# Shaping a helical minibinder against a DUF2493 domain protein

A glycine, with no side chain to shield its backbone, lies in a loop at the centre of the binding site. It belongs to a DUF2493 domain-containing protein from Siminovitchvirus, the target of an 80-residue minibinder. All structures and outcomes described here are computed, from predictions assessed at the interface, rather than measured.

Target sequence: MRVLCTGSRDFKNVDMVIDALLELPADSVIIHGGAKGLDKIVDIIARQLGFEVEEYKAEWKGDKREGLYRNSQMLHEGKPEYGLGFRSKLNSKGTNDMLMKMGQAGIPHKIYNDF

Starting binder: MKKLNKEERKKELKRLRRILKRLEANLEDVKREIKELSKDGIENASPEKRRKYRFFKGARDFIKGNIEKVKKEIAEVEAQ

The two are predicted to dock like this:
């Protein structure tokens, strides 16, 4: 199952990520955006749990629009079948953009809030 | 359980064997981390080191369980 993971750049709840990933099938591919916070946690933990991982880094870190372009790239090229969202606060713009894009594409997703 | 034709069965076995090989390699990596974390005894290690040790023991068990599931799927496909 191709699973897109998205979340806040200041997300720190590693146990929440572990618990979510333990529910996934053995053949899952974990897709993330290579950002700080959640993406870093997911990259480390998913690999340590034995999942295949695909990383989609933004080309320009200092430009907020590059994060939005990367989110679109993950959708179109990553071809996720399911999504996991992890929020440290309600107004996480990049995370909410990714969740909105998955919703518009008809991709089922689950949201974990650490607040 | 899906019934597969000969070509579909061949593709599925190749996919499952690739997954198995990855899981076995990851299991060996996790075993190595456990051994390194516990080489001097875990009872007096820092709280952070002890937390990391517990995580890798859990990861080991999770990966072992997935190895067994994939092996069963391979056996089921081969028995068709």

That glycine, Gly50, follows a target helix bearing Ile45, Gln48 and Leu49. The target's Ile18, Leu22 and Phe51 add nonpolar surface, while Asp27 and Glu52 supply negative charge. The binder meets this site with two helices. Each round makes one change to the parent, the best binder so far, which stays in place unless a variant outranks it.

## 1. Phe62Lys

Phe62, on the binder's second helix, rests against the target's Leu22, Leu49 and Phe51. With lysine in its place, the design ranks far lower than the parent. No reliable binding arrangement is predicted, probably because a flexible, charged chain is a poor substitute for a ring in this hydrophobic patch.

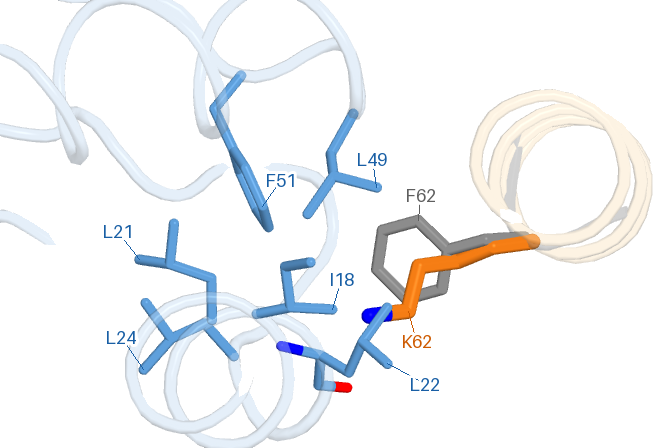
Phe62Lys overlaid on the parent's pose near target Leu22, Leu49 and Phe51, with the old side chain gray, the new one orange and target residues blue. The close-ups each come from a single predicted structure, whose polar contacts are dashed; the text counts only contacts that most of the models share.

## 2. Phe56Trp

On the same helix, Phe56 lies against the target's Gln48. The tryptophan variant scores far below the parent. Its placement on the target is uncertain, and the larger ring may be too bulky beside the glutamine.

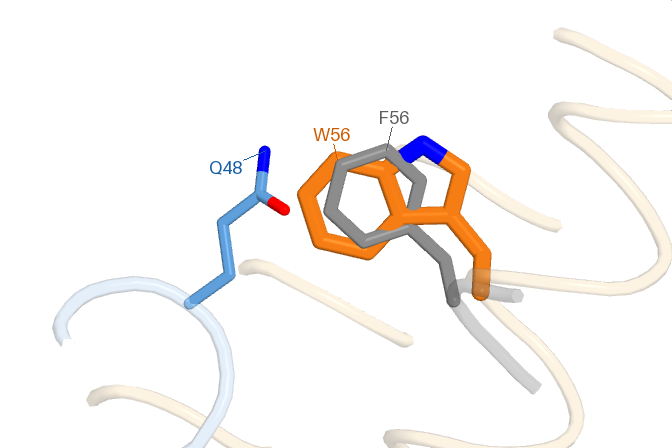
Phe56Trp beside target Gln48.

## 3. Ile19Ala

Ile19, on the binder's first helix, contacts the target's Asp27. Trimming it to alanine gives a design that ranks lower. Alanine still reaches Asp27, so the contacts alone do not explain the drop, though a methyl group presumably buries less surface.

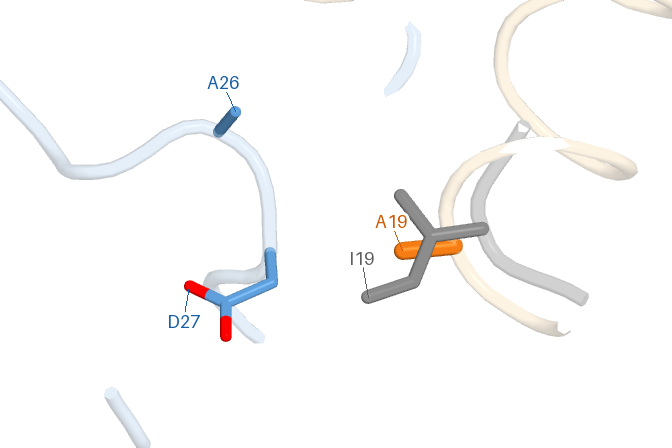
Ile19Ala with target Ala26 and Asp27.

## 4. Arg22Lys

The binder's Arg22, on the first helix, hydrogen-bonds to the backbone of target Ala26 and Gly50 and lies along Glu52, forming a salt bridge. Lysine here scores far below the parent. The complex cannot be modelled with confidence, suggesting that positive charge is insufficient without arginine's broad, multi-donor guanidinium group.

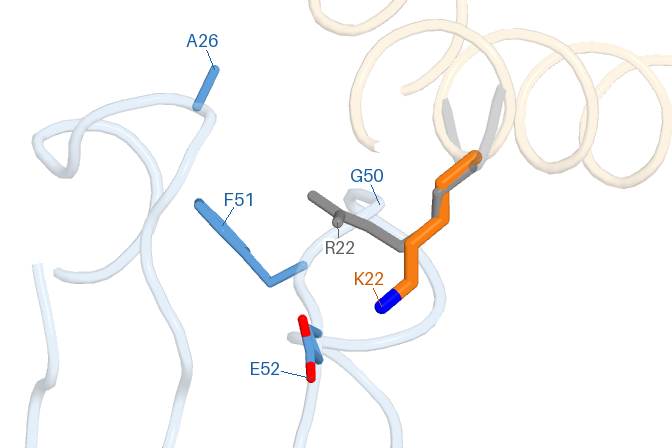
Arg22Lys overlaid on the parent's pose near target Ala26, Gly50 and Glu52.

## 5. Arg22Tyr

Tyrosine now replaces the arginine that links target Ala26, Gly50 and Glu52. The variant ranks far lower. It finds no dependable pose, perhaps because one hydroxyl on a rigid, neutral ring cannot serve all three partners.

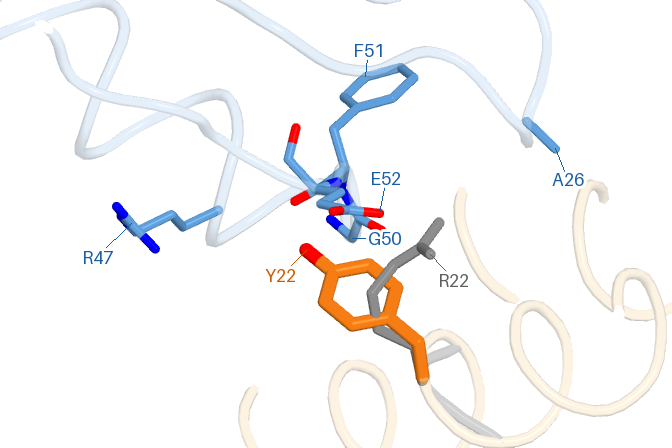
Arg22Tyr overlaid on the parent's pose near target Ala26, Arg47, Gly50 and Glu52.

## 6. Leu23Glu

Leu23, on the binder's first helix, covers the target's Gly50. Glutamate at this position puts the design far below the parent. The prediction yields no trustworthy complex. A carboxylate would likely be costly to bury against backbone that offers no countercharge.

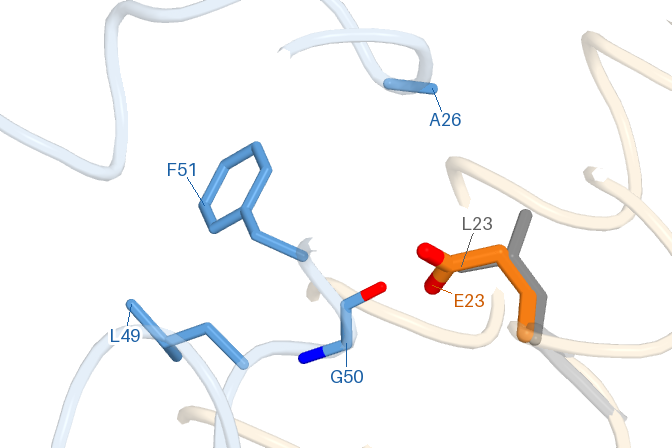
Leu23Glu overlaid on the parent's pose near target Leu49, Gly50 and Phe51.

## 7. Arg22Phe

This change swaps the binder's Arg22, partner to the target's loop backbone and Glu52, for phenylalanine. The result ranks far lower. Its docking is unresolved, plausibly because the ring supplies neither hydrogen bonds nor a salt bridge.

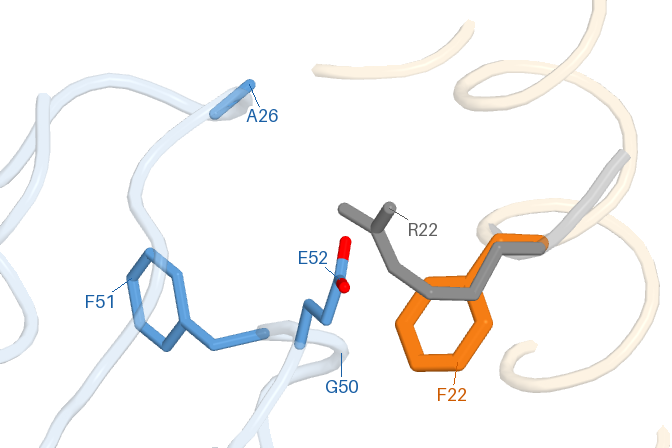
Arg22Phe overlaid on the parent's pose near target Ala26, Gly50 and Glu52.

## 8. Arg22Gln

Glutamine takes over from Arg22 opposite the target's Ala26, Gly50 and Glu52. The design scores far below the parent. No convincing pose emerges. An amide can donate hydrogen bonds, but this side chain probably lacks the reach and charge required.

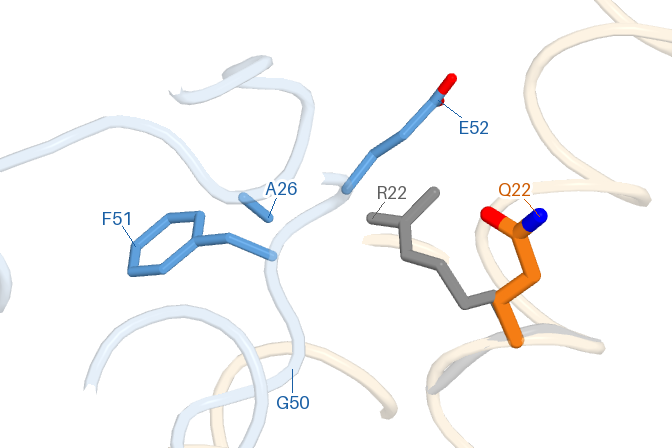
Arg22Gln overlaid on the parent's pose near target Ala26, Gly50 and Glu52.

## 9. Asn26Lys

Asn26, on the binder's first helix, sits against the target's Gly50 and hydrogen-bonds to its backbone. The lysine variant ranks higher and becomes the parent. The hydrogen bond is gone, but the longer chain lies across both Gln48 and Gly50. Wider coverage may outweigh the lost bond, and positive charge generally suits the C-terminal end of a helix, as found here on the target.

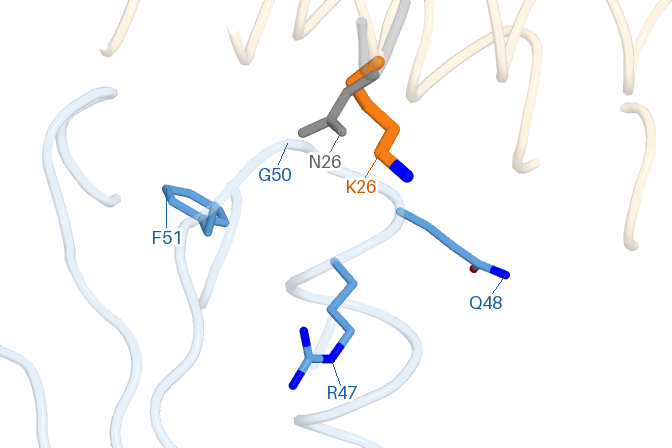
Asn26Lys with target Arg47, Gln48, Gly50 and Phe51.

## 10. Ile63Leu

In the new parent, Ile63 on the second helix nestles against the target's Leu49. Its isomer leucine scores below the parent. The new side chain only grazes Gln48, Leu49 and Gly50, suggesting that the position of the branch matters for a close fit.

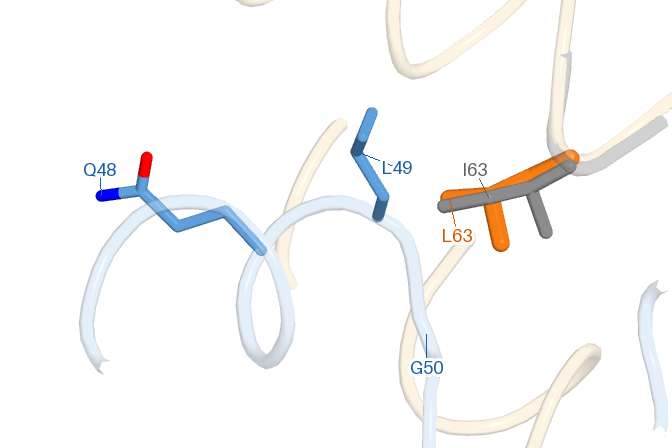
Ile63Leu with target Gln48, Leu49 and Gly50.

## 11. Leu23Arg

Arginine replaces the binder's Leu23, which lies over target Gly50. The design ranks lower. The binder adopts a different pose, in which Arg23 hydrogen-bonds to the backbone of target Asp15, forms a salt bridge with Asp19 and contacts Ile18 and Leu22. As with glutamate, a charge seems ill suited to covering Gly50, and the new contacts do not compensate.

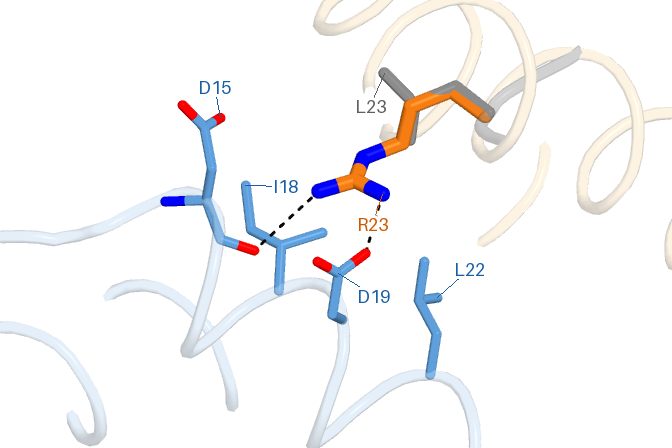
Leu23Arg with the parent overlaid on the new pose, near target Asp15, Ile18, Asp19 and Leu22.

## 12. Phe56Asn

The binder's Phe56, whose ring leans on target Gln48, becomes asparagine. This variant scores above the parent and replaces it, carrying Lys26 along. Asn56 hydrogen-bonds to Gln48, and Glu33 on the binder's first helix gains a hydrogen bond to the same residue. Taken with the tryptophan result, this suggests that the glutamine prefers compact polar neighbours to aromatic bulk.

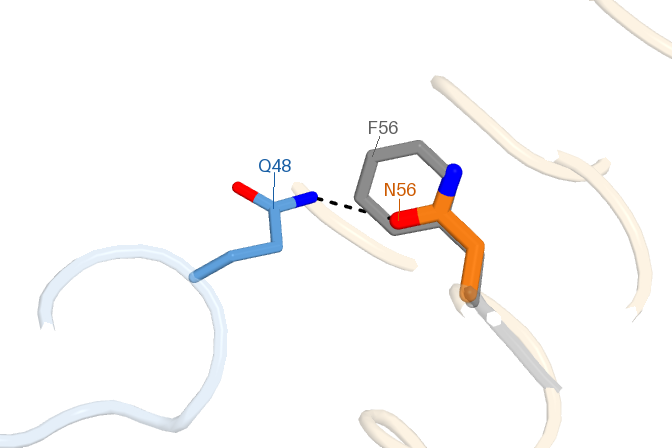
Phe56Asn beside target Gln48.

## 13. Leu23Arg with Asn56 present

Leu23 still covers the target's Gly50 in the updated parent, and arginine is tried there again. The variant ranks far lower. In an altered pose, Arg23 bonds to the backbone of target Asp15, pairs with Asp19 and touches Ile18. The shift probably sacrifices the parent's fit around Gly50.

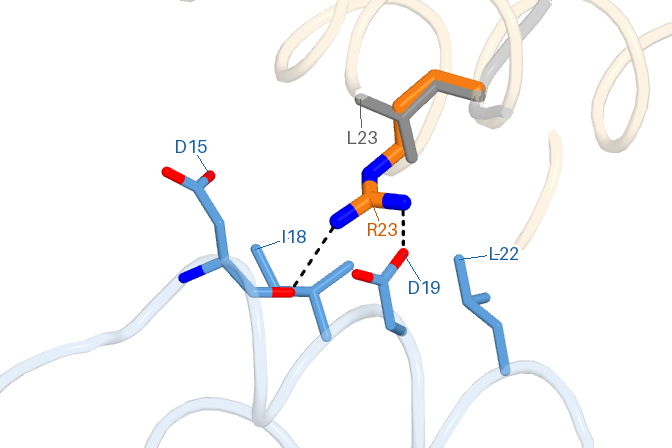
Leu23Arg with the parent overlaid on the new pose, near target Asp15, Ile18, Asp19 and Leu22.

## 14. Ala59Ile

Ala59, on the binder's second helix, only brushes the target's Gln48 and Leu49. Enlarging it to isoleucine leaves the design ranking far lower. The model cannot place the binder reliably, so the light contact may reflect a gap with room for little more than a methyl group.

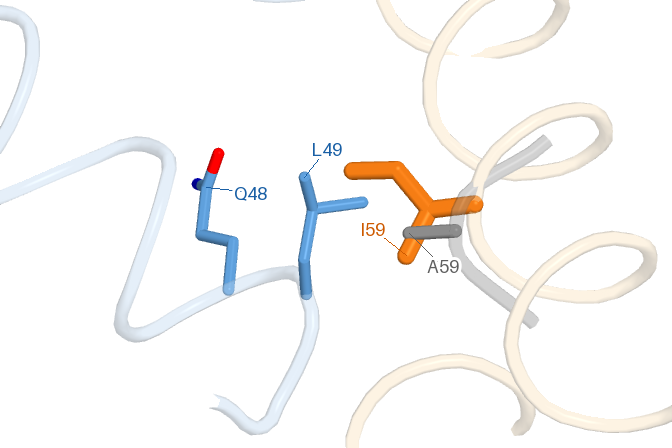
Ala59Ile with target Gln48 and Leu49.

## 15. Phe62Lys with Lys26 and Asn56 present

The binder's Phe62, still seated on target Leu22, Leu49 and Phe51, again becomes lysine. The design scores far below the parent. Its pose is once more uncertain, so the gains elsewhere apparently cannot replace this hydrophobic anchor.

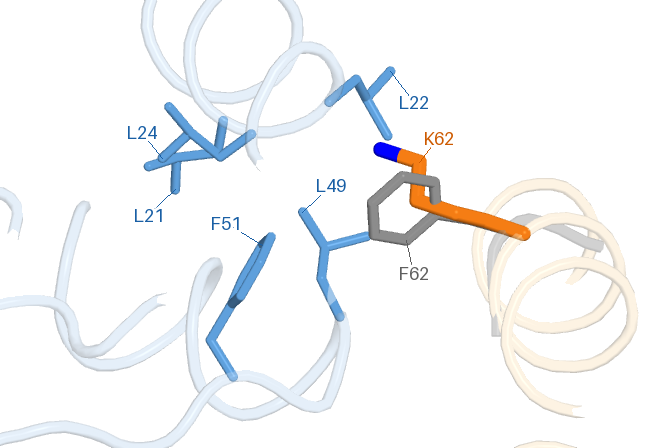
Phe62Lys overlaid on the parent's pose near target Leu22, Leu49 and Phe51.

## 16. Arg22Leu

In the present parent, Arg22 keeps its hydrogen bond to the target's Gly50 backbone and its salt bridge with Glu52. Leucine in its place ranks far lower. No credible complex is predicted, consistent with a hydrocarbon leaving both polar partners unsatisfied.

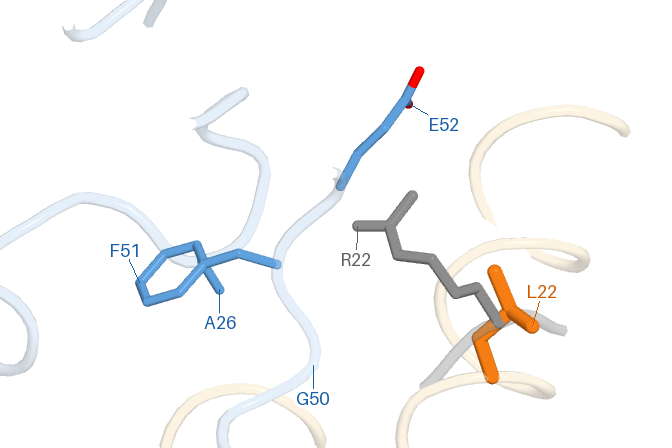
Arg22Leu with target Ala26, Gly50, Phe51 and Glu52.

## 17. Arg22Pro

Proline is substituted for the same arginine, which bridges target Gly50 and Glu52. It scores far below the parent. The binding mode is left undefined. Proline can make neither interaction and may also distort the binder's first helix.

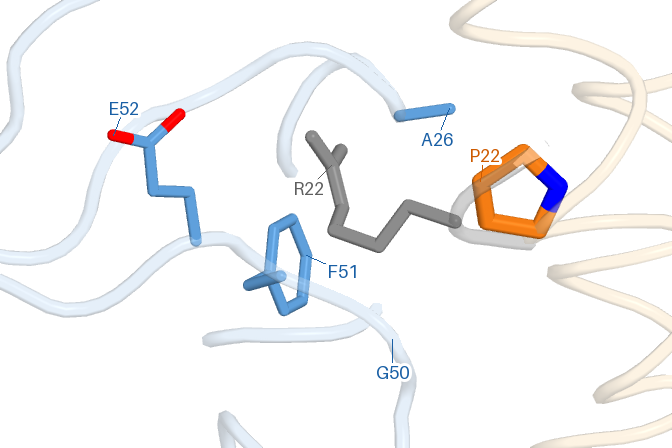
Arg22Pro with target Ala26, Gly50, Phe51 and Glu52.

## 18. Glu33Lys

The binder's Glu33 hydrogen-bonds to target Gln48. Reversing its charge with lysine produces a design that ranks far lower. Lys33 makes only glancing contact with the glutamine, probably because it cannot accept a hydrogen bond as the carboxylate does.

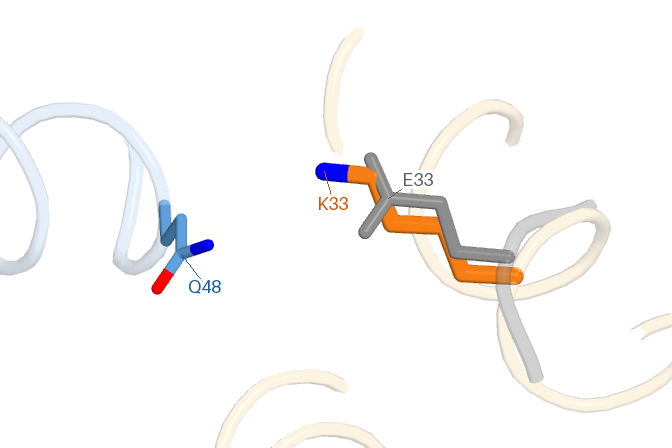
Glu33Lys beside target Gln48.

## 19. Glu33His

Histidine replaces the binder's Glu33, the hydrogen-bond partner of target Gln48. The variant scores below the parent. His33 retains a bond to Gln48, which may explain why it loses less than lysine, while a charged carboxylate is likely the better acceptor.

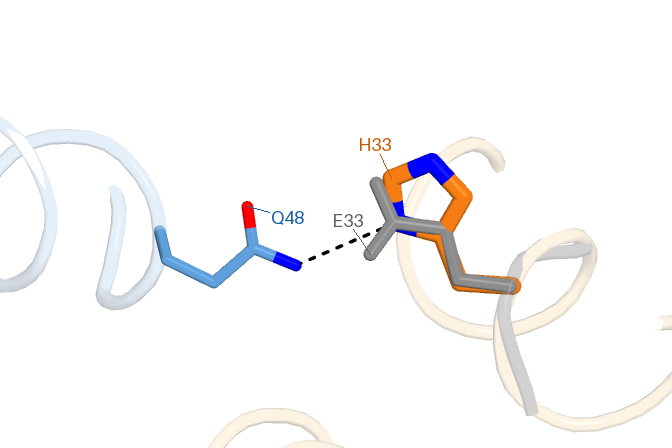
Glu33His beside target Gln48.

## What the target asks of a binder

The best design overall comes from round 12 and carries Asn26Lys and Phe56Asn. It ranks far higher than the starting binder, and its interface is predicted with confidence.

Final binder: MKKLNKEERKKELKRLRRILKRLEAKLEDVKREIKELSKDGIENASPEKRRKYRFNKGARDFIKGNIEKVKKEIAEVEAQ

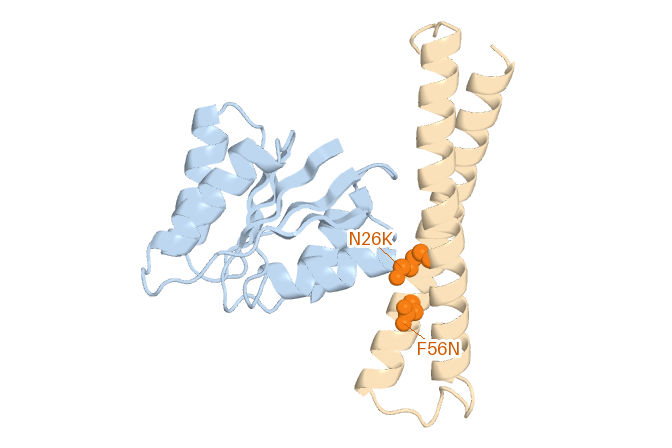
The final complex, with the target pale blue, the binder pale orange and the side chains that differ from the start as orange spheres.

On the binder's first helix, the predictions favor arginine at position 22, joining the target's Gly50 backbone to Glu52, since every replacement tried ranks far lower. They also favor leucine at 23 over Gly50, lysine at 26 across Gln48 and Gly50, and isoleucine at 19 beside Asp27.

On the second helix, they favor phenylalanine at 62 against the target's Leu22, Leu49 and Phe51, isoleucine at 63 against Leu49, and a small residue at 59. The target's Gln48 is best served by hydrogen-bonding partners, Asn56 and Glu33. The binder's Arg15, Phe55 and Asn66 also contact the target, at Asp27, the helical hydrophobic surface and Ala26 respectively, but their importance is untested.

The predictions argue against charge at binder positions 23 and 62, bulk at 56 and 59, lysine or histidine at 33, and any substitute for Arg22, even one that keeps its charge.